Fitting a minibinder to a bacterial CBS domain-containing protein

How do you cover an oily patch of protein surface when charged side chains stand right beside it? Nonpolar groups gain from being hidden from water, while charges pay for burial unless they find a partner. This site, on a bacterial CBS domain-containing protein, poses both problems: its helices present valine, leucine, isoleucine and methionine alongside arginine and glutamate.

Target sequence: MLKARDIMTVDVHTVSMETSVEELARLFVKTKVSAMPVVDDEGMLQGIVTETDLVSQDQALHIPTVVSLFDWVVYLESEDRFAEQVRKMTARLVQEICTRDVATCTPDAPVSEIVSLMLDKGIHMVPVVDKGKLLGVVARLDIIRSMEL

Starting minibinder, 94 residues: SLFKKFLKKYKNFSKKELKEILKKLEKELKSGDHSIEEAREIIEQMKAVLMLLVDKSGFSPFNKRVLKYFIGDGNGHITLEELEALTKVILKKR

Modelled complex:
């Protein structure tokens, strides 16, 4: 039985509550992930922030998210332009836009439990935590890749 | 939608034919200078072909449900890394 620890990504791109939204935007373009855990200096999970949090459904942020086209072709060339547009629209911090009530799992969680959580809550990434400390993440990509084995 | 259009287009193709089409689409996506609209059309074709291949695959009912959810029914976002990983997993499966 595969568990969270068997498939999780350990080298996780994270941000802090004090990370600027401009730098967050640069990180999303550069890393091509759709979500990042928010951690403190001790590595304790504080929240989660997503590309959707950057793409405003109100007037605060109007940033296009073109997830399926750009991980190797377009946005690497334009990450500075994307970040500049975000800066012009806001000078906010991750703490202002992140989700603090985060669905998580333990390293011993069966993969079936993680998939059920994703389906039921409509989420694409589940942080793996032990006593609040972030150990890794299970994203849809990790689930897909686990099916190769 | 483009996704539904391509589902109808490829509905009656064999598993072998769909795998060949998927390989060609993946190469086309990676090789060209595409407008955003052109690239999206290729991606929506790939999603439709992947969906049909999942239906014809030897995956368990649970894994078929999971894969279909990740592919999405035309309204979901998919990353290029996810699309590539789905393509690899589904092409390898008998």
């Amino acid at each position: 039985m595969l568990k969270a620890r068997d498939i999780m990504t350990v080298d996780v791109h994270t941000v802090s509550m004090e990370t600027s939204v401009e730098e967050l935007a640069r990180l999303f373009v550069k890393t091509k992930v759709s979500a990042m855990p928010v951690v403190d200096d001790e590595g304790m999970l504080q929240g989660i922030v997503t590309e959707t949090d950057l793409v405003s459904q109100d007037q605060a942020l109007h940033i296009p998210t073109v997830v399926s086209l750009f991980d190797w072709v377009v946005y690497l060339e334009s990450e500075d332009r994307f970040a500049e547009q975000v800066r012009k629209m806001t000078a906010r911090l991750v703490q202002e836009i992140c989700t603090r009530d985060v669905a998580t799992c333990t390293p011993d969680a069966p993969v079936s439990e993680i998939v059920s959580l994703m389906l039921d809550k409509g989420i694409h990434m589940v942080p793996v935590v032990d006593k609040g400390k972030l150990l890794g993440v299970v994203a849809r990509l990790d689930i897909i890749r686990s099916m190769e084995l | 939608s483009l996704f539904k259009k391509f589902l109808k287009k490829y509905k009656n193709f064999s598993k072998k034919e769909l795998k060949e089409i998927l390989k060609k689409l993946e190469k086309e996506l990676k090789s060209g200078d595409h407008s955003i609209e052109e690239a999206r059309e290729i991606i929506e074709q790939m999603k439709a072909v992947l969906m049909l291949l999942v239906d014809k695959s030897g995956f368990s009912p649970f894994n078929k449900r999971v894969l279909k959810y990740f592919i999405g029914d035309g309204n979901g976002h998919i990353t290029l890394e996810e699309l590539e990983a789905l393509t690899k997993v589904i092409l390898k499966k008998r």

Every structure here is computed, and every effect rests on a computed assessment of the interface, not on a measurement.

At the start, the binder's fourth helix lays F62, V66, L67, Y69 and F70 against the target. A loop leads on to its fifth helix, where E82, A85, L86 and V89 surround target I144. Each design mutates the parent, meaning the best binder so far. Mutations are always in the binder, and target residues are labelled as such.

Does the E82H variant weaken or strengthen the association of the binder with the target?

Prediction: It weakens it greatly. In the parent, E82 rests against target R140 and I144 and forms a salt bridge with that arginine. With histidine, the binder cannot be placed reliably. Histidine is shorter in reach and lacks the negative charge, so losing the ion pair is a likely cause.

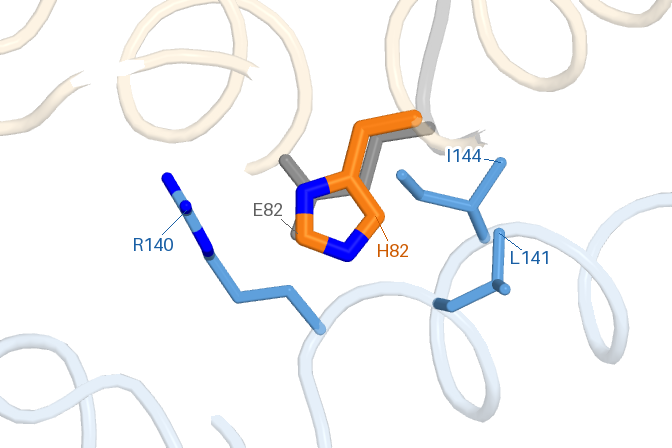
E82H near target R140, L141 and I144, with the old side chain gray, the new one orange and target residues blue. Only one of the repeated predictions is pictured each time, with dashes for its possible hydrogen bonds; the text goes by what most predictions agree on, which may be fewer bonds.

How is the thermodynamic favourability of binding affected by F70Y?

Prediction: It goes down sharply. Binder F70 lies against target R140, I143 and I144, and the variant has no trustworthy bound arrangement. Tyrosine adds only a hydroxyl, which suggests that this largely nonpolar spot cannot satisfy a polar group at the ring's tip.

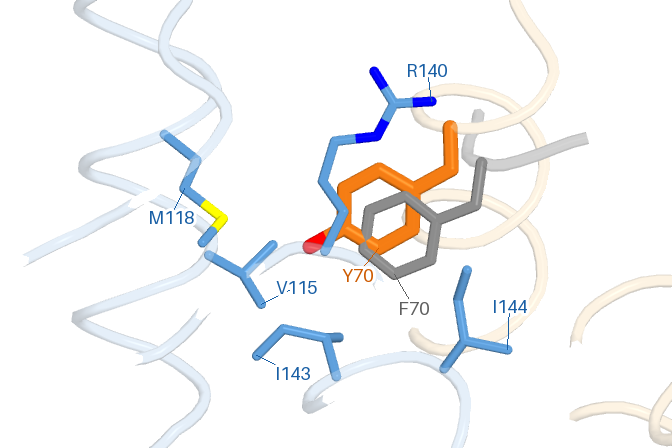
F70Y among target V115, M118, R140, I143 and I144.

After L86F, how well does this binder bind?

Prediction: Probably about as well as before. Either side chain meets target I144. Binder Y69 gains contacts with target G122 and H124 and a hydrogen bond to the backbone of target I123, but binder F70 loses target I144 and binder V89 loses target M147. These changes may cancel, and the parent stays.

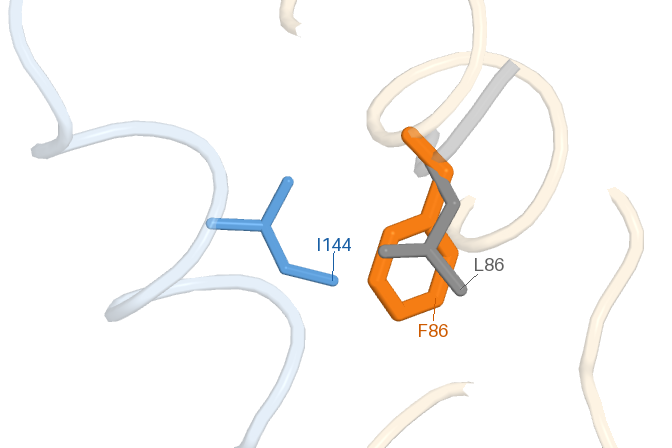
L86F beside target I144.

Is binding to the target preserved in the I78L variant?

Prediction: Preserved and improved. This loop residue only grazes target R140 before and after, so direct contact does not explain the gain. The binder does shift on the target, and moving the side chain's branch point may let the loop settle differently. I78L is carried forward.

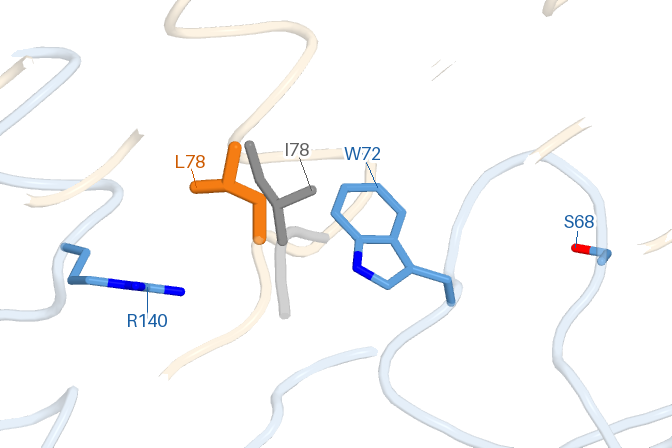
I78L with target S68, W72 and R140.

So if I introduce T79E, does binding go down?

Prediction: No, it holds steady. In the binder's loop, T79 has no lasting contact with the target, and glutamate merely brushes target S34. The new charge finds no clear partner, and the parent keeps threonine.

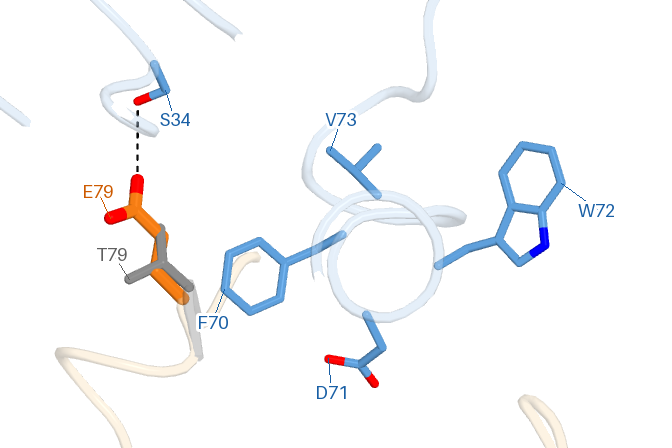
T79E with target S34, F70, D71, W72 and V73.

Does K30V+I36Y weaken or strengthen the association?

Prediction: It does neither. Position 30, in the binder's second helix, stays out of contact. In the third helix, the new Y36 reaches the target's F70, while binder E82 loses its contact with target I144. An added aromatic contact need not bring a net gain, and neither mutation is kept.

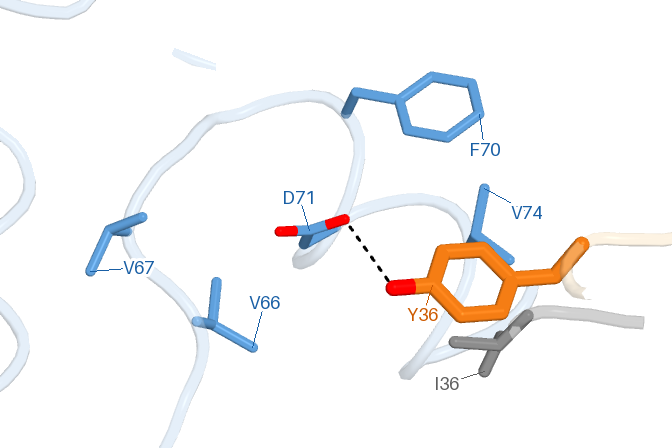
I36Y with the target's V66, V67, F70, D71 and V74.

What does L83D+V89K do to the thermodynamic favourability of binding?

Prediction: It falls steeply. Both positions are in the fifth helix, where V89 lies against target I144, M147 and E148, and L83 makes no regular target contact. The variant cannot be docked with confidence. Lysine may bring charge into a mostly oily contact, or aspartate may unsettle the binder's own fold; the pair does not tell us which.

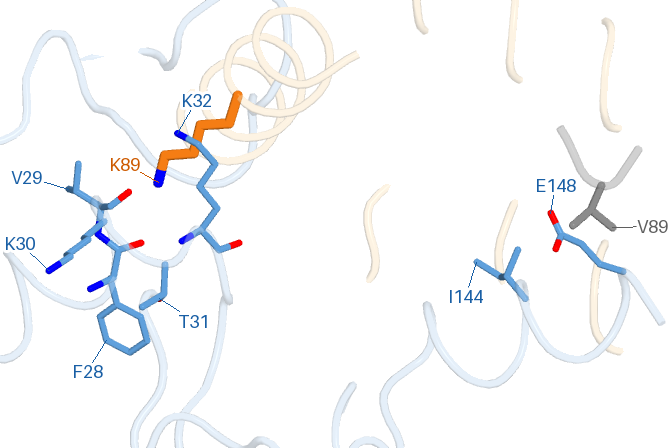
V89K, laid onto the parent's pose, with target F28, V29, K30, T31, K32, I144 and E148.

After A85I, how well does this binder bind?

Prediction: Probably less well than before. In the parent, A85 only skims target L141, I144 and R145. Isoleucine presses against all three, but binder V89, a turn along the helix, loses target I144. The extra bulk may prop the helix away from the surface.

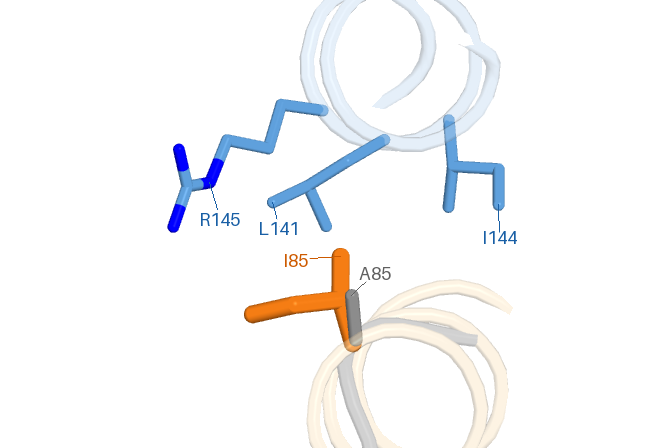
A85I facing target L141, I144 and R145.

Is binding preserved in the H34F variant?

Prediction: Yes, essentially preserved. Neither histidine nor phenylalanine at this binder loop position holds a contact with the target, so the more hydrophobic ring apparently has nothing to cover. The parent is unchanged.

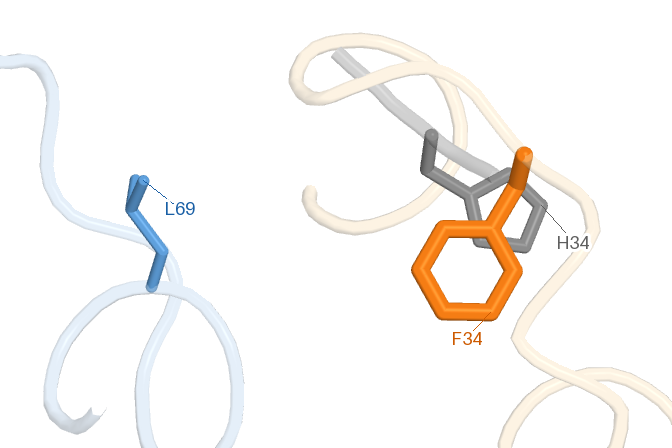
H34F with target L69.

So if I introduce F70W+L86M, does binding go down?

Prediction: No, it goes up. Binder W70 retains target R140, I143 and I144 and also reaches target M118, while M86 keeps leucine's contact with target I144. The binder shifts, bringing its N75 onto target L119 and easing its K88 away from target E148. The broader indole ring plausibly fills the nonpolar site better, though flexible methionine may contribute, and neither mutation is tested alone. Both join the parent.

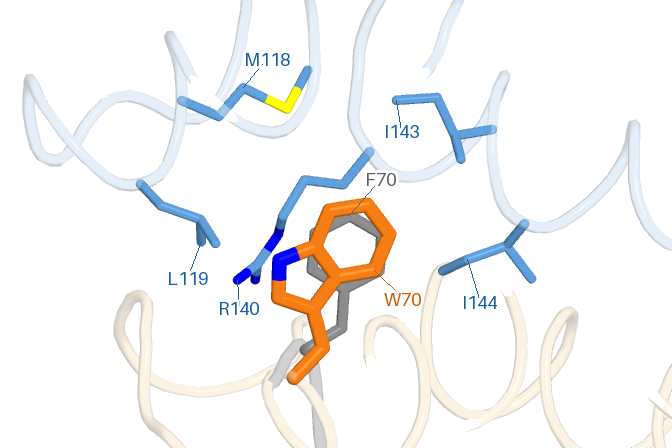
F70W among target M118, L119, R140, I143 and I144.

Does V66T weaken or strengthen the association with the target?

Prediction: It does neither. Threonine has nearly valine's shape and touches the same target residues, V115 and M147, from the fourth helix. Shape may matter more here than a wholly nonpolar surface. The parent keeps valine.

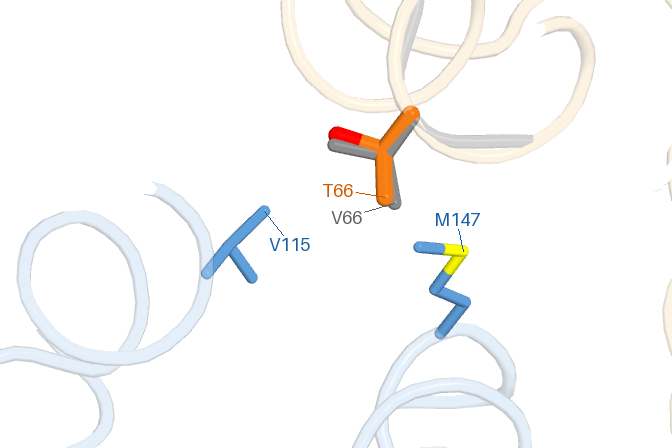
V66T by target V115 and M147, with the parent laid onto the new pose.

How is the favourability of binding affected by L78I+A85R?

Prediction: It goes down. Binder position 78 still just grazes target R140. R85 lies across target L141, I144 and R145 and pairs with target E148, but its positive charge sits close to target R145, which loses its salt bridge to binder E81. Repulsion and crowding may outweigh the new ion pair. L78I also undoes an earlier gain, so either mutation could be responsible.

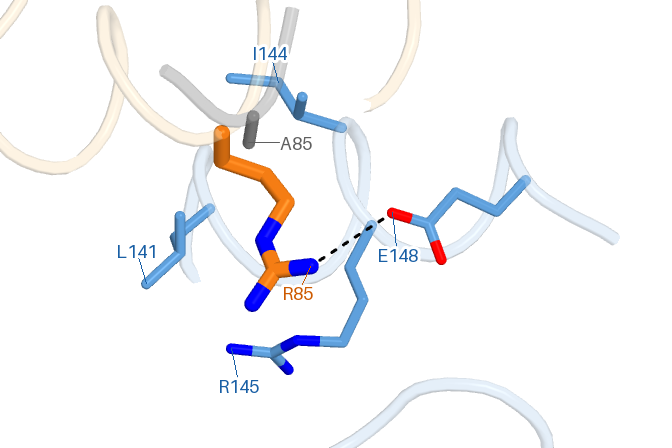
A85R with target L141, I144, R145 and E148.

After F59L+N63H, how well does the binder hold on?

Prediction: Probably about as well as before. Binder loop residue 59 gives up a faint contact with target M147, which position 63 in the fourth helix still touches. As the binder shifts, its A85 meets target I144, and its K88 and K92 engage target E148. Meanwhile binder N75 lets go of target L119, H124 and R140. The trade appears even, and the parent stays.

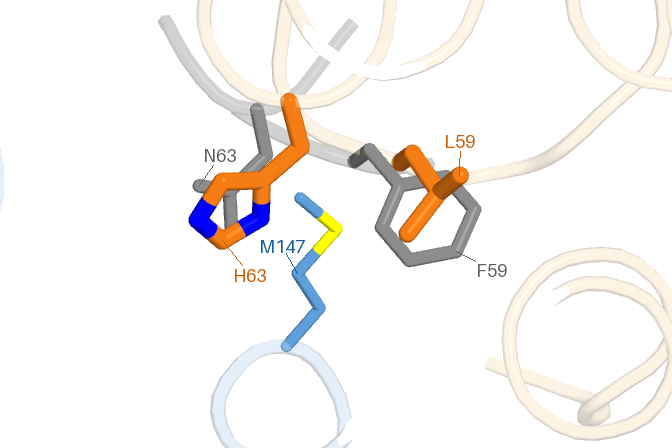
F59L+N63H near target M147.

Is binding preserved in the V66L+K88N variant?

Prediction: No, it's reduced. Binder L66 adds target L119 to its contacts with target V115 and M147, but binder W70 no longer reaches target M118. Position 88 only brushes target E148 either way. Leucine may crowd the tryptophan a turn away, although the loss of lysine's charge could also matter.

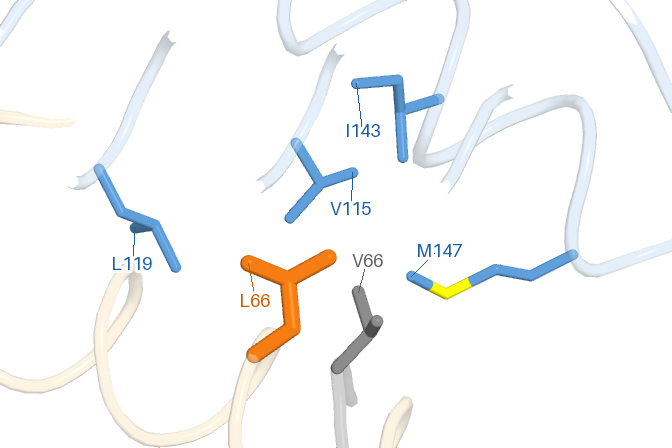
V66L with target V115, L119, I143 and M147.

So if I introduce F62E+N75D, does binding go down?

Prediction: No, it holds steady. Binder F62 covers target S112 and V115, and glutamate gives up both. In the loop, N75 touches target L119 and makes backbone-mediated hydrogen bonds with target M118, H124 and R140. D75 instead hydrogen bonds to target H124 and forms a salt bridge with target R140. That pairing may offset the lost contacts, but neither mutation is kept.

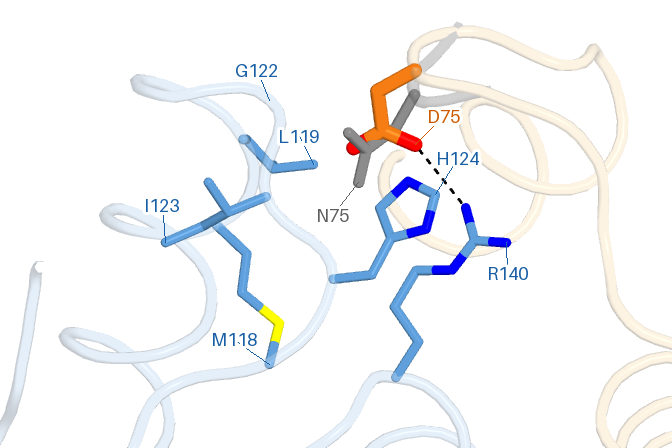
N75D with target M118, L119, G122, I123, H124 and R140, the parent laid onto the new pose.

Does N63H alone weaken or strengthen the association?

Prediction: It does neither. Histidine leans on target M147 just as asparagine does, suggesting that either polar side chain can supply this contact. The parent retains N63.

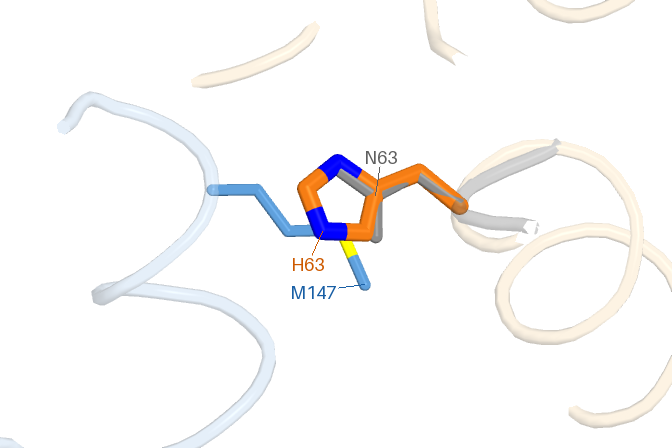
N63H beside target M147, with the parent laid onto the new pose.

How does F59L+N75D affect the thermodynamic favourability of binding?

Prediction: It is essentially unaffected. Binder L59 skims target M147 as phenylalanine does, and this time D75 has no persistent target contact, so its salt bridge is not dependable. The binder shifts, with its A85 meeting target I144, its K88 touching target E148, and its K92 hydrogen bonding to that glutamate's backbone. These gains may compensate for the loop's release. The parent stays.

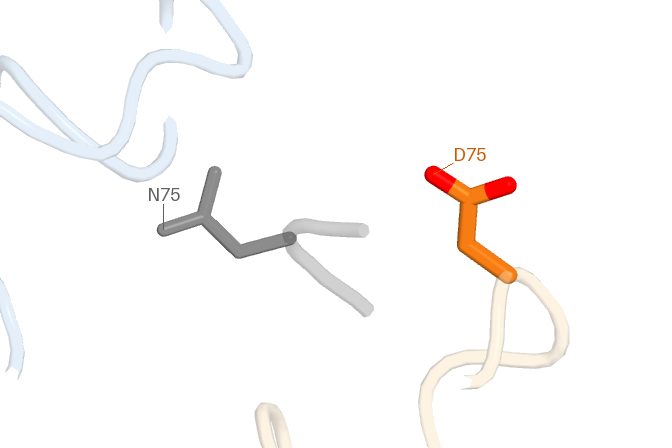
N75D with the parent laid onto the new pose and no target residue near enough to draw.

After L78Y, how well does this binder bind?

Prediction: Probably far less well than before. Tyrosine, like leucine, hardly reaches target R140, yet the binder moves. Its A39 and L80 meet target W72, while its N75 loses target L119 and a backbone hydrogen bond to target H124. The large ring may reshape the loop and so seat the binder less favourably.

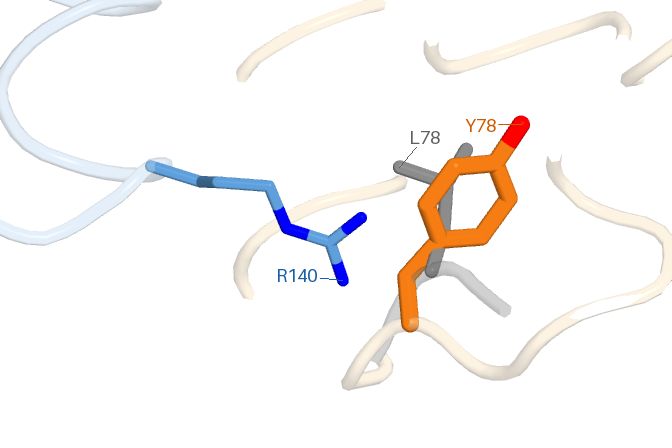
L78Y near target R140, with the parent laid onto the new pose.

The best design overall carries I78L+F70W+L86M. It is predicted to bind far better than the starting binder, and its interface is modelled with confidence.

Final sequence: SLFKKFLKKYKNFSKKELKEILKKLEKELKSGDHSIEEAREIIEQMKAVLMLLVDKSGFSPFNKRVLKYWIGDGNGHLTLEELEAMTKVILKKR

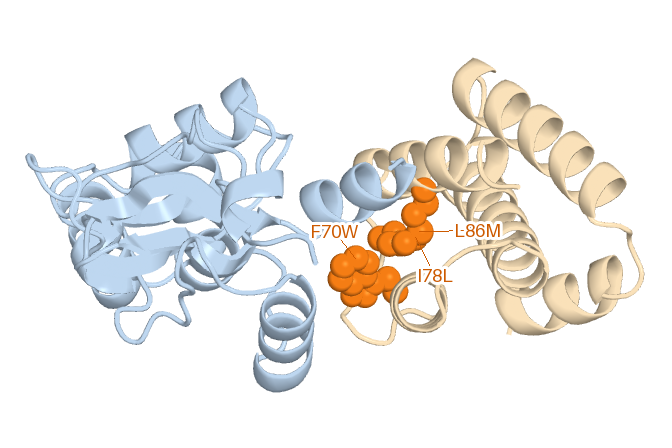
The final complex, with the target pale blue, the binder pale orange and the side chains changed by I78L+F70W+L86M as orange spheres.

What, then, does this target want from a binder? The predictions favour a nonpolar centre with matched charges around it. At binder position 70 they favour a large aromatic side chain against target M118, R140, I143 and I144, with tryptophan doing best in company with M86. Binder V66, L67, Y69 and V89 extend the cover over target V115, L119, I144 and M147. Glutamate is favoured at position 82 as a partner for target R140, while binder E81 pairs with target R145.

The predictions also favour a close fit over added bulk: alanine at binder position 85, a compact valine or threonine at 66, and leucine at 78, even though it scarcely meets the target. The substitutions tried at binder positions 30, 34, 36, 59, 62, 63, 75 and 79 make little net difference. What the predictions discourage is tyrosine at 70 or 78, histidine at 82, a bulky side chain at 85, the pair V66L+K88N, and the charges introduced together by L83D+V89K.